# Minibinder variants against the phosphocarrier protein HPr

The target is HPr from Pseudomonadota, a small phosphocarrier protein of the bacterial phosphotransferase system. The site is a patch of helices and adjoining loops where exposed hydrophobic side chains lie beside polar and basic ones.

Target sequence: MEYKKLILTNKLGLHLRAASKLSNLATTFQCDILISNGDGNKINAKSVLGITLLAAAFGTSVYIEASGKDEKEAINEIEKLFNSKFGEES

Starting binder, 94 residues: GLLLYRTVRIEGVRDKNGEPSENLVVVVMLLVYIEDGKLYGRVESLLMDKKTDDVLLPGKVYKTESVDKALARMNKTIKGVKEAPNIYEYFANQ

Here is the predicted structure of the unmutated complex.
Amino acid sequence: MEYKKLILTNKLGLHLRAASKLSNLATTFQCDILISNGDGNKINAKSVLGITLLAAAFGTSVYIEASGKDEKEAINEIEKLFNSKFGEES
Amino acid sequence: GLLLYRTVRIEGVRDKNGEPSENLVVVVMLLVYIEDGKLYGRVESLLMDKKTDDVLLPGKVYKTESVDKALARMNKTIKGVKEAPNIYEYFANQ
């Protein structure tokens, strides 16, 4: 199992477009991927609507767990997506 | 910073045959946020399969605008989705 704390640095946070990009990326991996905001409620990162339920805003932390064959690759690529601000200018 | 997400789900949208679909859903989201003491809005939409959670088509990318304009855009989008004779053509031609 791989685990990572990530910070939302894009102004709009995990809005519909960002959630779609995260879900699309997560779906390319075989491992199970869960996302949470630290309240113990873990959401399937492969579900766009599930991700939007976090209502995760700019400057907040989310926690990613990956469990399976490609768990390290999944965490690395998801971190790159967050670090690129989901391709958003700000 | 972000102040509000408001989401509307529109079911029964018409498929390629013009029939209300049991599986297709359009999600429309209004984002409201404040920047430099002013309120802004942005509308987003997706066409999804509600059984598989697959995103089938992304909606048009609208620029950030005044809250009033974003509200009008959200209402226009909801109406356009409900009235579309073929939801796939609607999303392709935005």
């Amino acid at each position: 199992m791989e685990y990572k704390k990530l910070i939302l640095t894009n102004k709009l946070g995990l809005h519909l477009r960002a959630a779609s990009k995260l879900s699309n990326l997560a779906t390319t991996f075989q491992c199970d991927i869960l996302i949470s905001n630290g309240d113990g409620n873990k959401i399937n990162a492969k579900s766009v609507l599930g991700i939007t339920l976090l209502a995760a805003a700019f400057g907040t932390s989310v926690y990613i767990e990956a469990s399976g064959k490609d768990e390290k690759e999944a965490i690395n690529e998801i971190e790159k997506l967050f670090n690129s601000k989901f391709g958003e200018e700000s | 910073g972000l102040l509000l997400y408001r989401t509307v789900r529109i079911e029964g949208v018409r498929d390629k045959n013009g029939e209300p679909s049991e599986n297709l859903v359009v999600v429309v989201m209004l984002l409201v946020y404040i920047e430099d003491g002013k309120l802004y809005g942005r509308v987003e939409s997706l066409l999804m399969d509600k059984k598989t959670d697959d995103v089938l088509l992304p909606g048009k990318v609208y620029k950030t605008e005044s809250v009033d304009k974003a509200l009008a855009r959200m209402n226009k989008t909801i109406k356009g989705v409900k009235e579309a004779p073929n939801i796939y053509e609607y999303f392709a031609n935005q």

On the target, Lys11, Leu12, Leu14, His15, Ser47 and Ala55 lie in loops, while Leu16, Arg17, Ser20, Val48, Leu49 and Thr52 are helical. The binder meets them mainly with its β-strands. All structures and outcomes here are computed predictions, and none comes from an assay. Each trial mutates the reference, meaning the best design so far, and is compared with it.

Trial 1. Y33W with R42V scores below the reference. Binder Tyr33 on strand 2 and Arg42 on strand 3 both rest against target Leu12. Enlarging one and shortening the other may spoil that fit, but the variant has no reliably predicted binding geometry to show it.

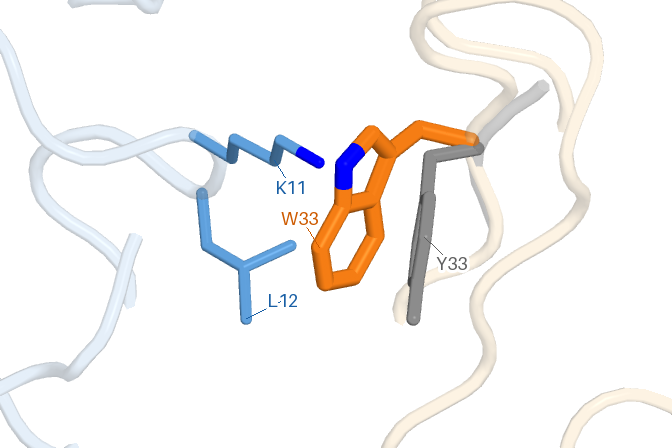
Y33W near target Lys11 and Leu12, overlaid on the reference pose, with the old side chain gray, the new one orange and target residues blue. The close-ups each come from a single predicted structure, whose polar contacts are dashed; the text counts only contacts that most of the models share.

Trial 2. L2E, Y5L and V55E together reduce predicted binding. Binder Tyr5 on strand 1 hydrogen-bonds to the backbone of target Leu12, Leu14 and His15, which a leucine side chain cannot do. V55E puts a charge where strand 4 meets target Val48, while binder Leu2 only grazes the site. The variant's placement is uncertain, and these possible costs cannot be separated.

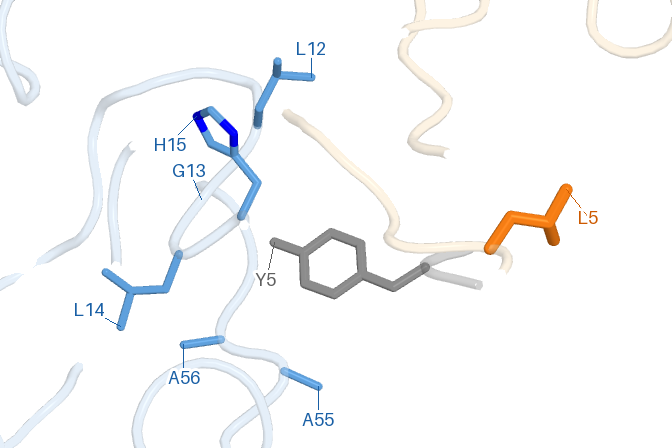
Y5L overlaid on the reference pose, beside target Leu12, Leu14, His15 and Ala55.

Trial 3. With V27W and E44K, predicted affinity falls. Binder Glu44 on strand 3 hydrogen-bonds to target His15 and the backbone of Leu16 and Arg17. A carboxylate suits the exposed amides at the start of a helix, and lysine cannot accept their hydrogen bonds. Tryptophan may also crowd target Leu16 and Leu49, which binder Val27 touches from strand 2. No dependable pose tests either idea.

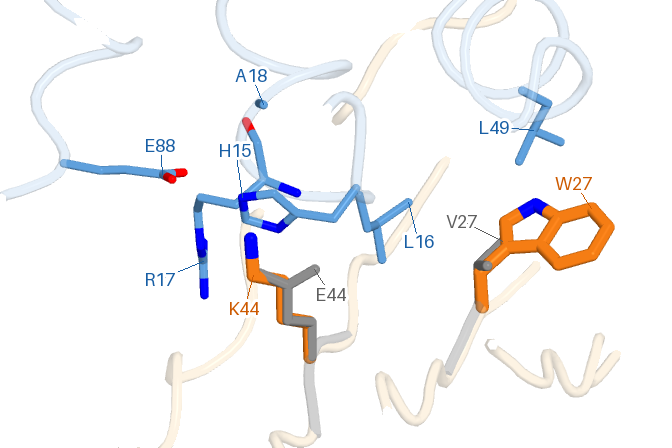
E44K and V27W on the reference pose, with target His15, Leu16, Arg17 and Leu49.

Trial 4. The D53Y, G59Y, V61W variant is expected to be a weaker binder. Binder Asp53 on strand 4 hydrogen-bonds to target Ser47, while binder Gly59 in a loop and Val61 on strand 5 just brush target Arg17. The aromatic rings may be too bulky here, although their positions remain unresolved.

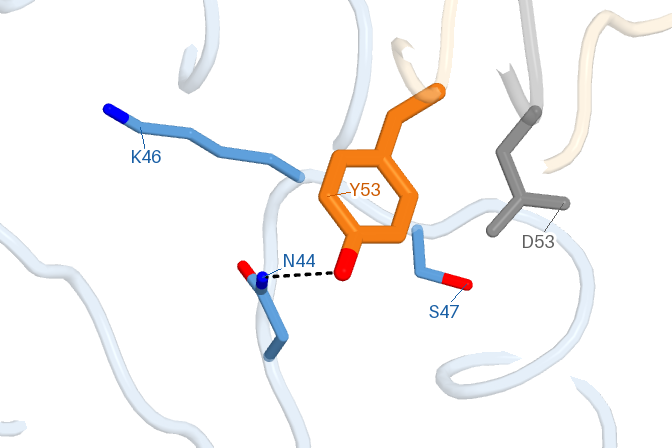
D53Y beside target Asn44, Lys46 and Ser47.

Trial 5. Y5A leaves predicted binding essentially unchanged, and is not kept. Alanine gives up the tyrosine's backbone hydrogen bonds and its packing against target Leu14, His15 and Ala55. Binder Leu31 also loses target Leu12, and binder Glu35 loses its salt bridge to target Lys11. The contacts do not explain so neutral a result, which suggests that these interactions are dispensable.

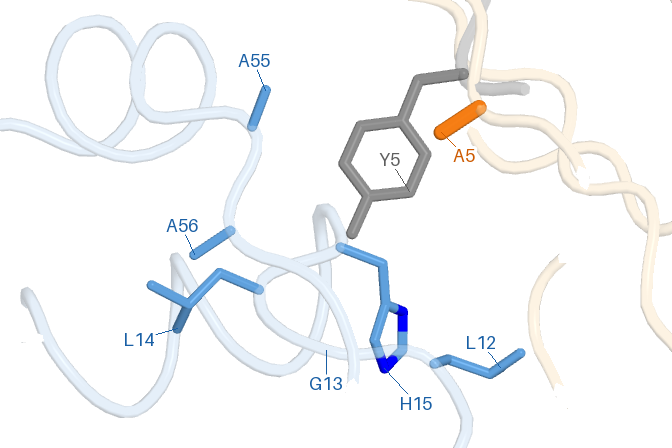
Y5A beside target Leu12 through His15, Ala55 and Ala56.

Trial 6. Predicted binding is reduced by N23D, M29E and E35K. On strand 2, binder Met29 lies against target His15, Leu16 and Thr52, where a partly buried charge could be costly. E35K turns the partner of target Lys11 into a like charge, and binder Asn23, in a loop, has no lasting contact. The variant cannot be placed with confidence, so the cause stays open.

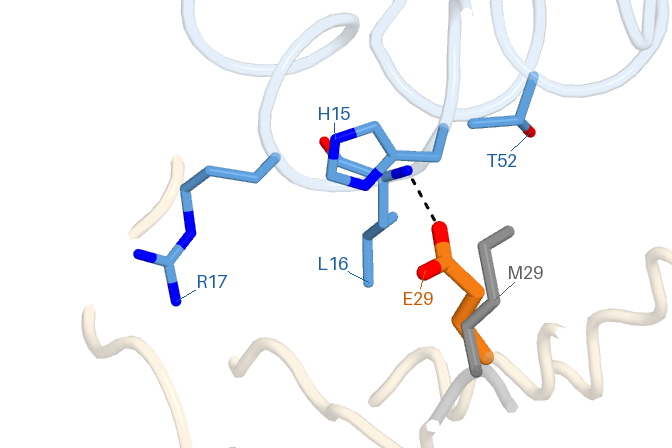
M29E among target His15, Leu16, Arg17 and Thr52.

Trial 7. Y33F plus G59D scores below the reference. Phenylalanine retains the ring that meets target Leu12 but drops the hydroxyl. Aspartate might seem suited to nearby target Arg17, yet it could strain a loop built around glycine. With no trustworthy pose, the contacts do not settle the reason.

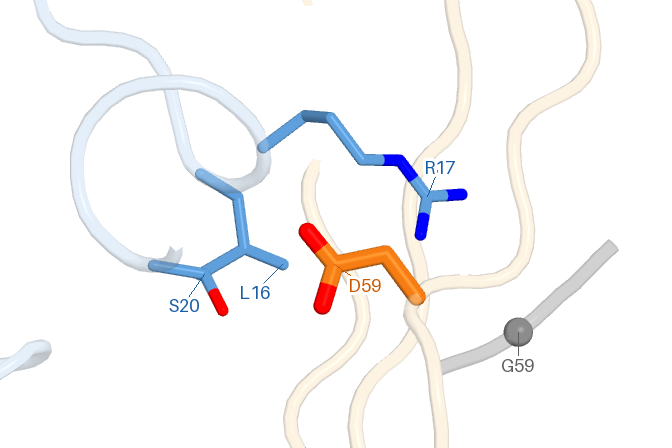
G59D superimposed on the reference pose, near target Leu16, Arg17 and Ser20.

Trial 8. Predicted affinity falls with V27I and E44S. Isoleucine adds little bulk beside target Leu16 and Leu49, whereas serine is probably too short to reproduce the hydrogen bonds of binder Glu44. That is an inference, since the mutations come together and the complex is poorly defined.

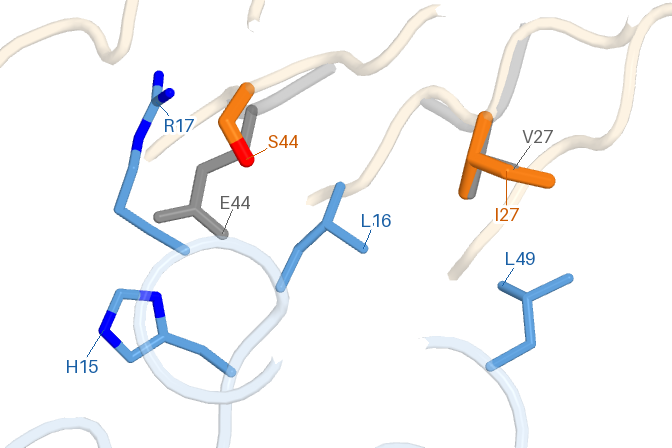
E44S and V27I on the reference pose, with target His15, Leu16, Arg17 and Leu49.

Trial 9. L31F alone reduces predicted binding. Binder Leu31 on strand 2 nestles against target Leu12 and His15, and the variant finds no convincing pose. Both side chains are hydrophobic, so the likely problem is the size and rigid shape of the ring.

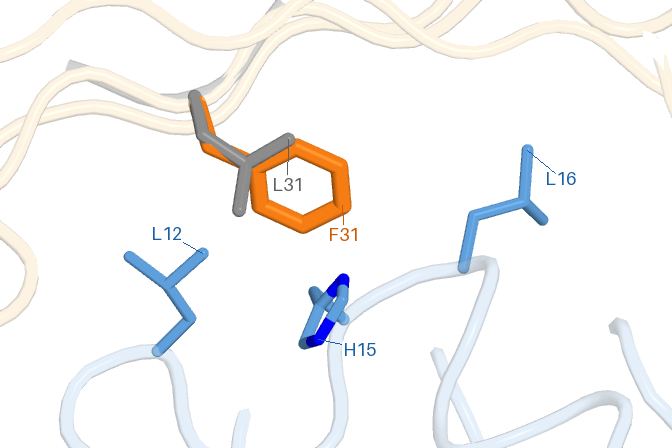
L31F overlaid on the reference pose, by target Leu12, His15 and Leu16.

Trial 10. R9Q with L46N is expected to give a weaker binder. Binder Leu46 on strand 3 covers target Leu16, while binder Arg9 on strand 1 scarcely reaches target Leu49. A polar asparagine is plausibly a poor neighbor for the target leucine, though its placement is unsure and neither mutation is isolated.

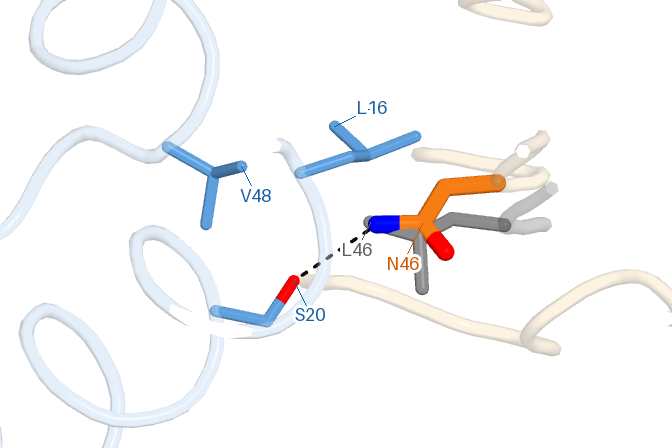
L46N near target Leu16, Ser20 and Val48.

Trial 11. The combination of L31T, V55T and G59E scores below the reference. The threonines bring hydroxyls to binder positions facing hydrophobic side chains, 31 at target Leu12 and 55 at target Val48, and glutamate replaces the loop glycine. Poorer nonpolar packing is a reasonable guess, with no firm geometry to support it.

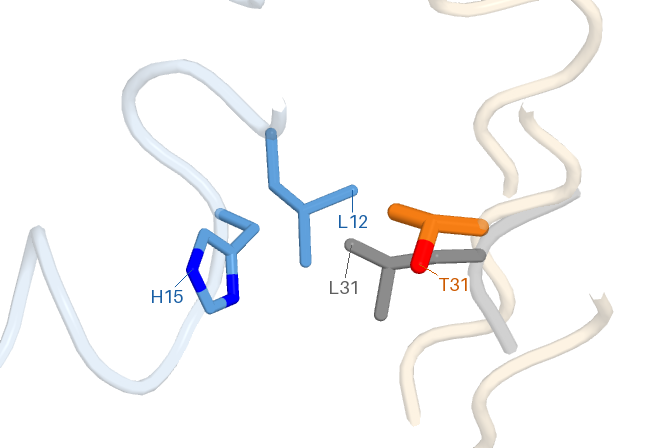
L31T next to target Leu12 and His15.

Trial 12. E35Q, E44H and L46Y lower predicted affinity. The binder loses the acids that engage target Lys11 and the His15 to Arg17 segment, and gains a large ring where leucine meets target Leu16. Any of these could contribute, and the new contacts cannot be reliably assigned.

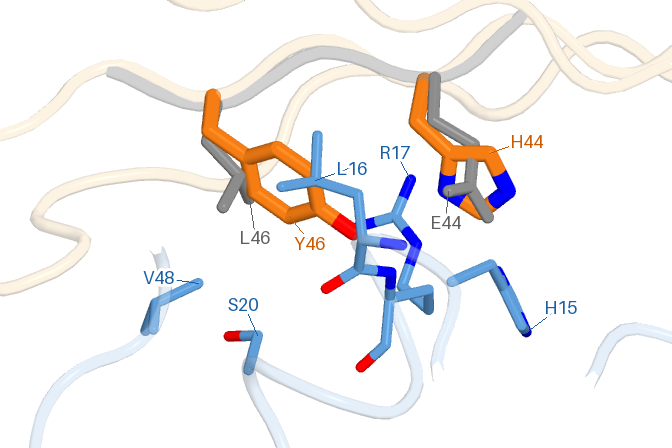
E44H and L46Y on the reference pose, with target His15, Leu16, Arg17, Ser20 and Val48.

Trial 13. With V27A, E44R and K60Q, predicted binding is reduced, so the starting design remains the reference. Alanine offers less surface to target Leu16 and Leu49, and arginine brings positive charge toward target Arg17. Binder Lys60 on strand 5 has no persistent contact, making the other mutations likelier causes, though the pose is again uncertain.

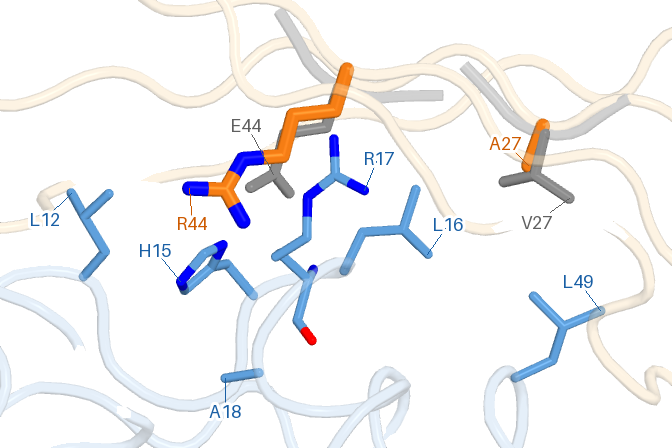
E44R and V27A on the reference pose, near target His15, Leu16, Arg17 and Leu49.

Trial 14. M48V scores far above the reference and is carried forward. On strand 3, binder Met48 touches target Leu49, whereas the new valine meets both Leu49 and the target's own Val48. Binder Arg9 now hydrogen-bonds to the backbone of target Leu49 and lies against Leu49 and Leu53. Meanwhile binder Val27 loses target Leu49, and binder Met29 loses target Thr52. The compact, strand-favoring valine probably lets the sheet seat better on this helix.

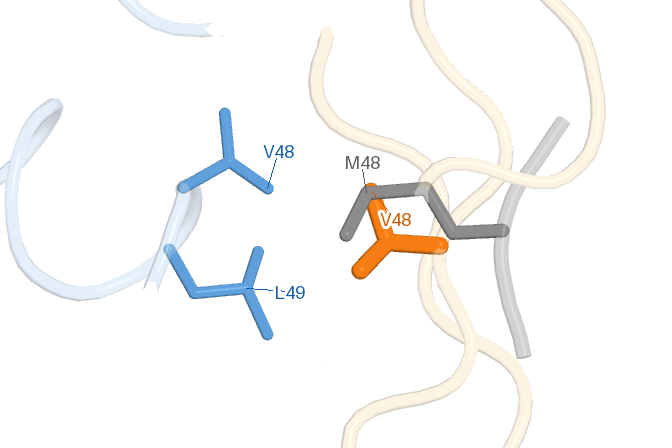
Binder mutation M48V against target Val48 and Leu49.

Trial 15. Predicted affinity rises with Y5R and M29Q, and both are kept. In the current reference, binder Tyr5 touches target Ala55 and hydrogen-bonds to its backbone. Arginine does the same and also bonds to the backbone of target Leu12. Binder Gln29 preserves methionine's packing against target His15 and Leu16 and adds a hydrogen bond to the Leu16 backbone. Elsewhere, binder Glu35 gains a hydrogen bond to target Ser90, and binder Leu31 loses target Leu12. Pairing with more of the target backbone may explain the gain, but neither mutation can take sole credit.

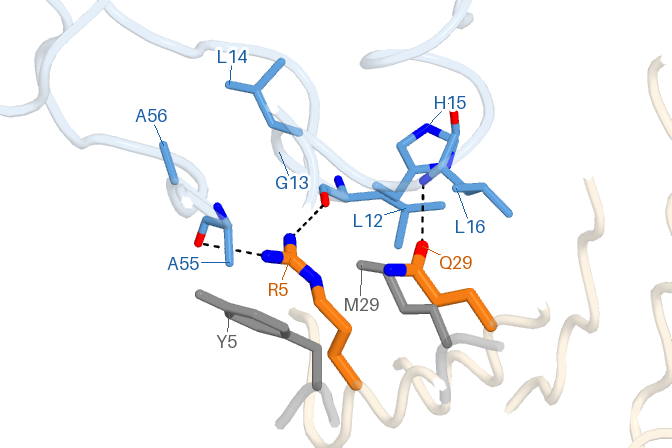
Y5R and M29Q with target Leu12 through Leu16, Ala55 and Ala56.

Trial 16. L2R, V27L and G59V improve predicted binding, and the variant becomes the reference. Binder Val27 touches only target Leu16, while leucine also reaches Leu49 and Thr52. Binder Val59 leans on target Arg17, replacing glycine's backbone hydrogen bond, and binder Arg2 has no stable contact. Binder Leu3 picks up target Leu12, binder Leu46 trades target Leu16 for Val48, and binder Glu44 and Val61 no longer pack against target Arg17. Fuller packing between the target helices is a plausible cause, though the gain belongs to the whole set.

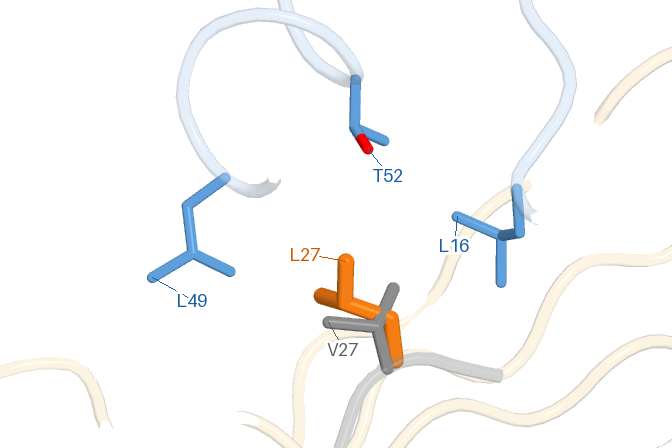
V27L among target Leu16, Leu49 and Thr52.

Trial 17. R5Y, L27I and E44Q score far below the reference and are dropped. Binder Tyr5 lies against target His15 and Ala55 without arginine's backbone hydrogen bonds, and binder Ile27 misses target Thr52. Binder Gln44 still bonds to target His15 but not to the backbone of Leu16 and Arg17. Binder Gln29 and Leu46 lose target His15 and Ser20, respectively. New contacts, from binder Arg2 to target Leu12 and Ala57 and from binder Leu46 to target Leu16, evidently do not compensate. The lost backbone bonds may matter most, but no mutation is isolated.

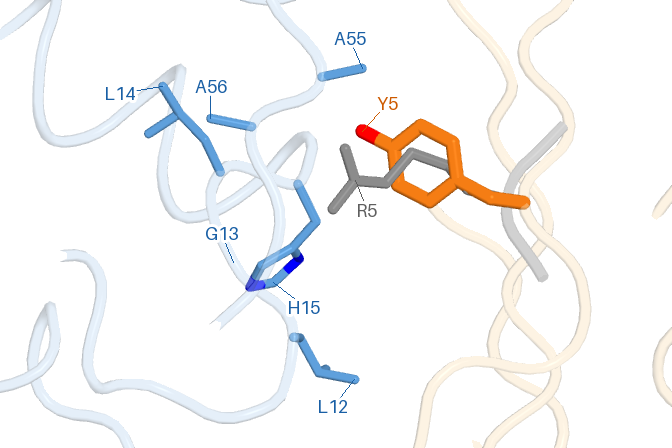
R5Y beside target Leu12 through His15, Ala55 and Ala56.

The best design in the series is that of trial 16, which carries L2R, Y5R, V27L, M29Q, M48V and G59V. It is expected to be a far stronger binder than the start, and its interface is predicted with confidence.

Final sequence: GRLLRRTVRIEGVRDKNGEPSENLVVLVQLLVYIEDGKLYGRVESLLVDKKTDDVLLPVKVYKTESVDKALARMNKTIKGVKEAPNIYEYFANQ

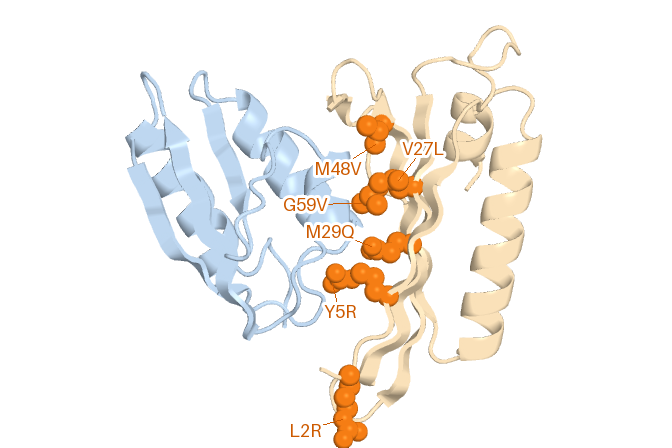
The final complex, with the target pale blue, the binder pale orange and side chains that differ from the start as orange spheres.

For this target, the predictions favor aliphatic side chains of moderate size over the hydrophobic helices. The clearest case is valine at binder position 48, against target Val48 and Leu49. Around it, binder Leu27 spans target Leu16, Leu49 and Thr52, and binder Leu46 and Val55 cover target Val48. Binder Leu31 meets target His15, binder Val59 meets target Arg17, and binder Leu3, Tyr33 and Arg42 surround target Leu12.

The predictions also favor polar side chains that reach the target backbone. Binder Glu44 engages target His15, Leu16 and Arg17, and every variant replacing it scores lower, though always alongside other mutations. Binder Arg5 and Gln29 are favored as a pair, while binder Asp53 and Glu35 hydrogen-bond to target Ser47 and Ser90, respectively. Phenylalanine at binder position 31 is best avoided. On the weaker evidence of combined mutations, so are large aromatics at 27 or 46, polar residues at 46 or 55, and acids at 29 or 59.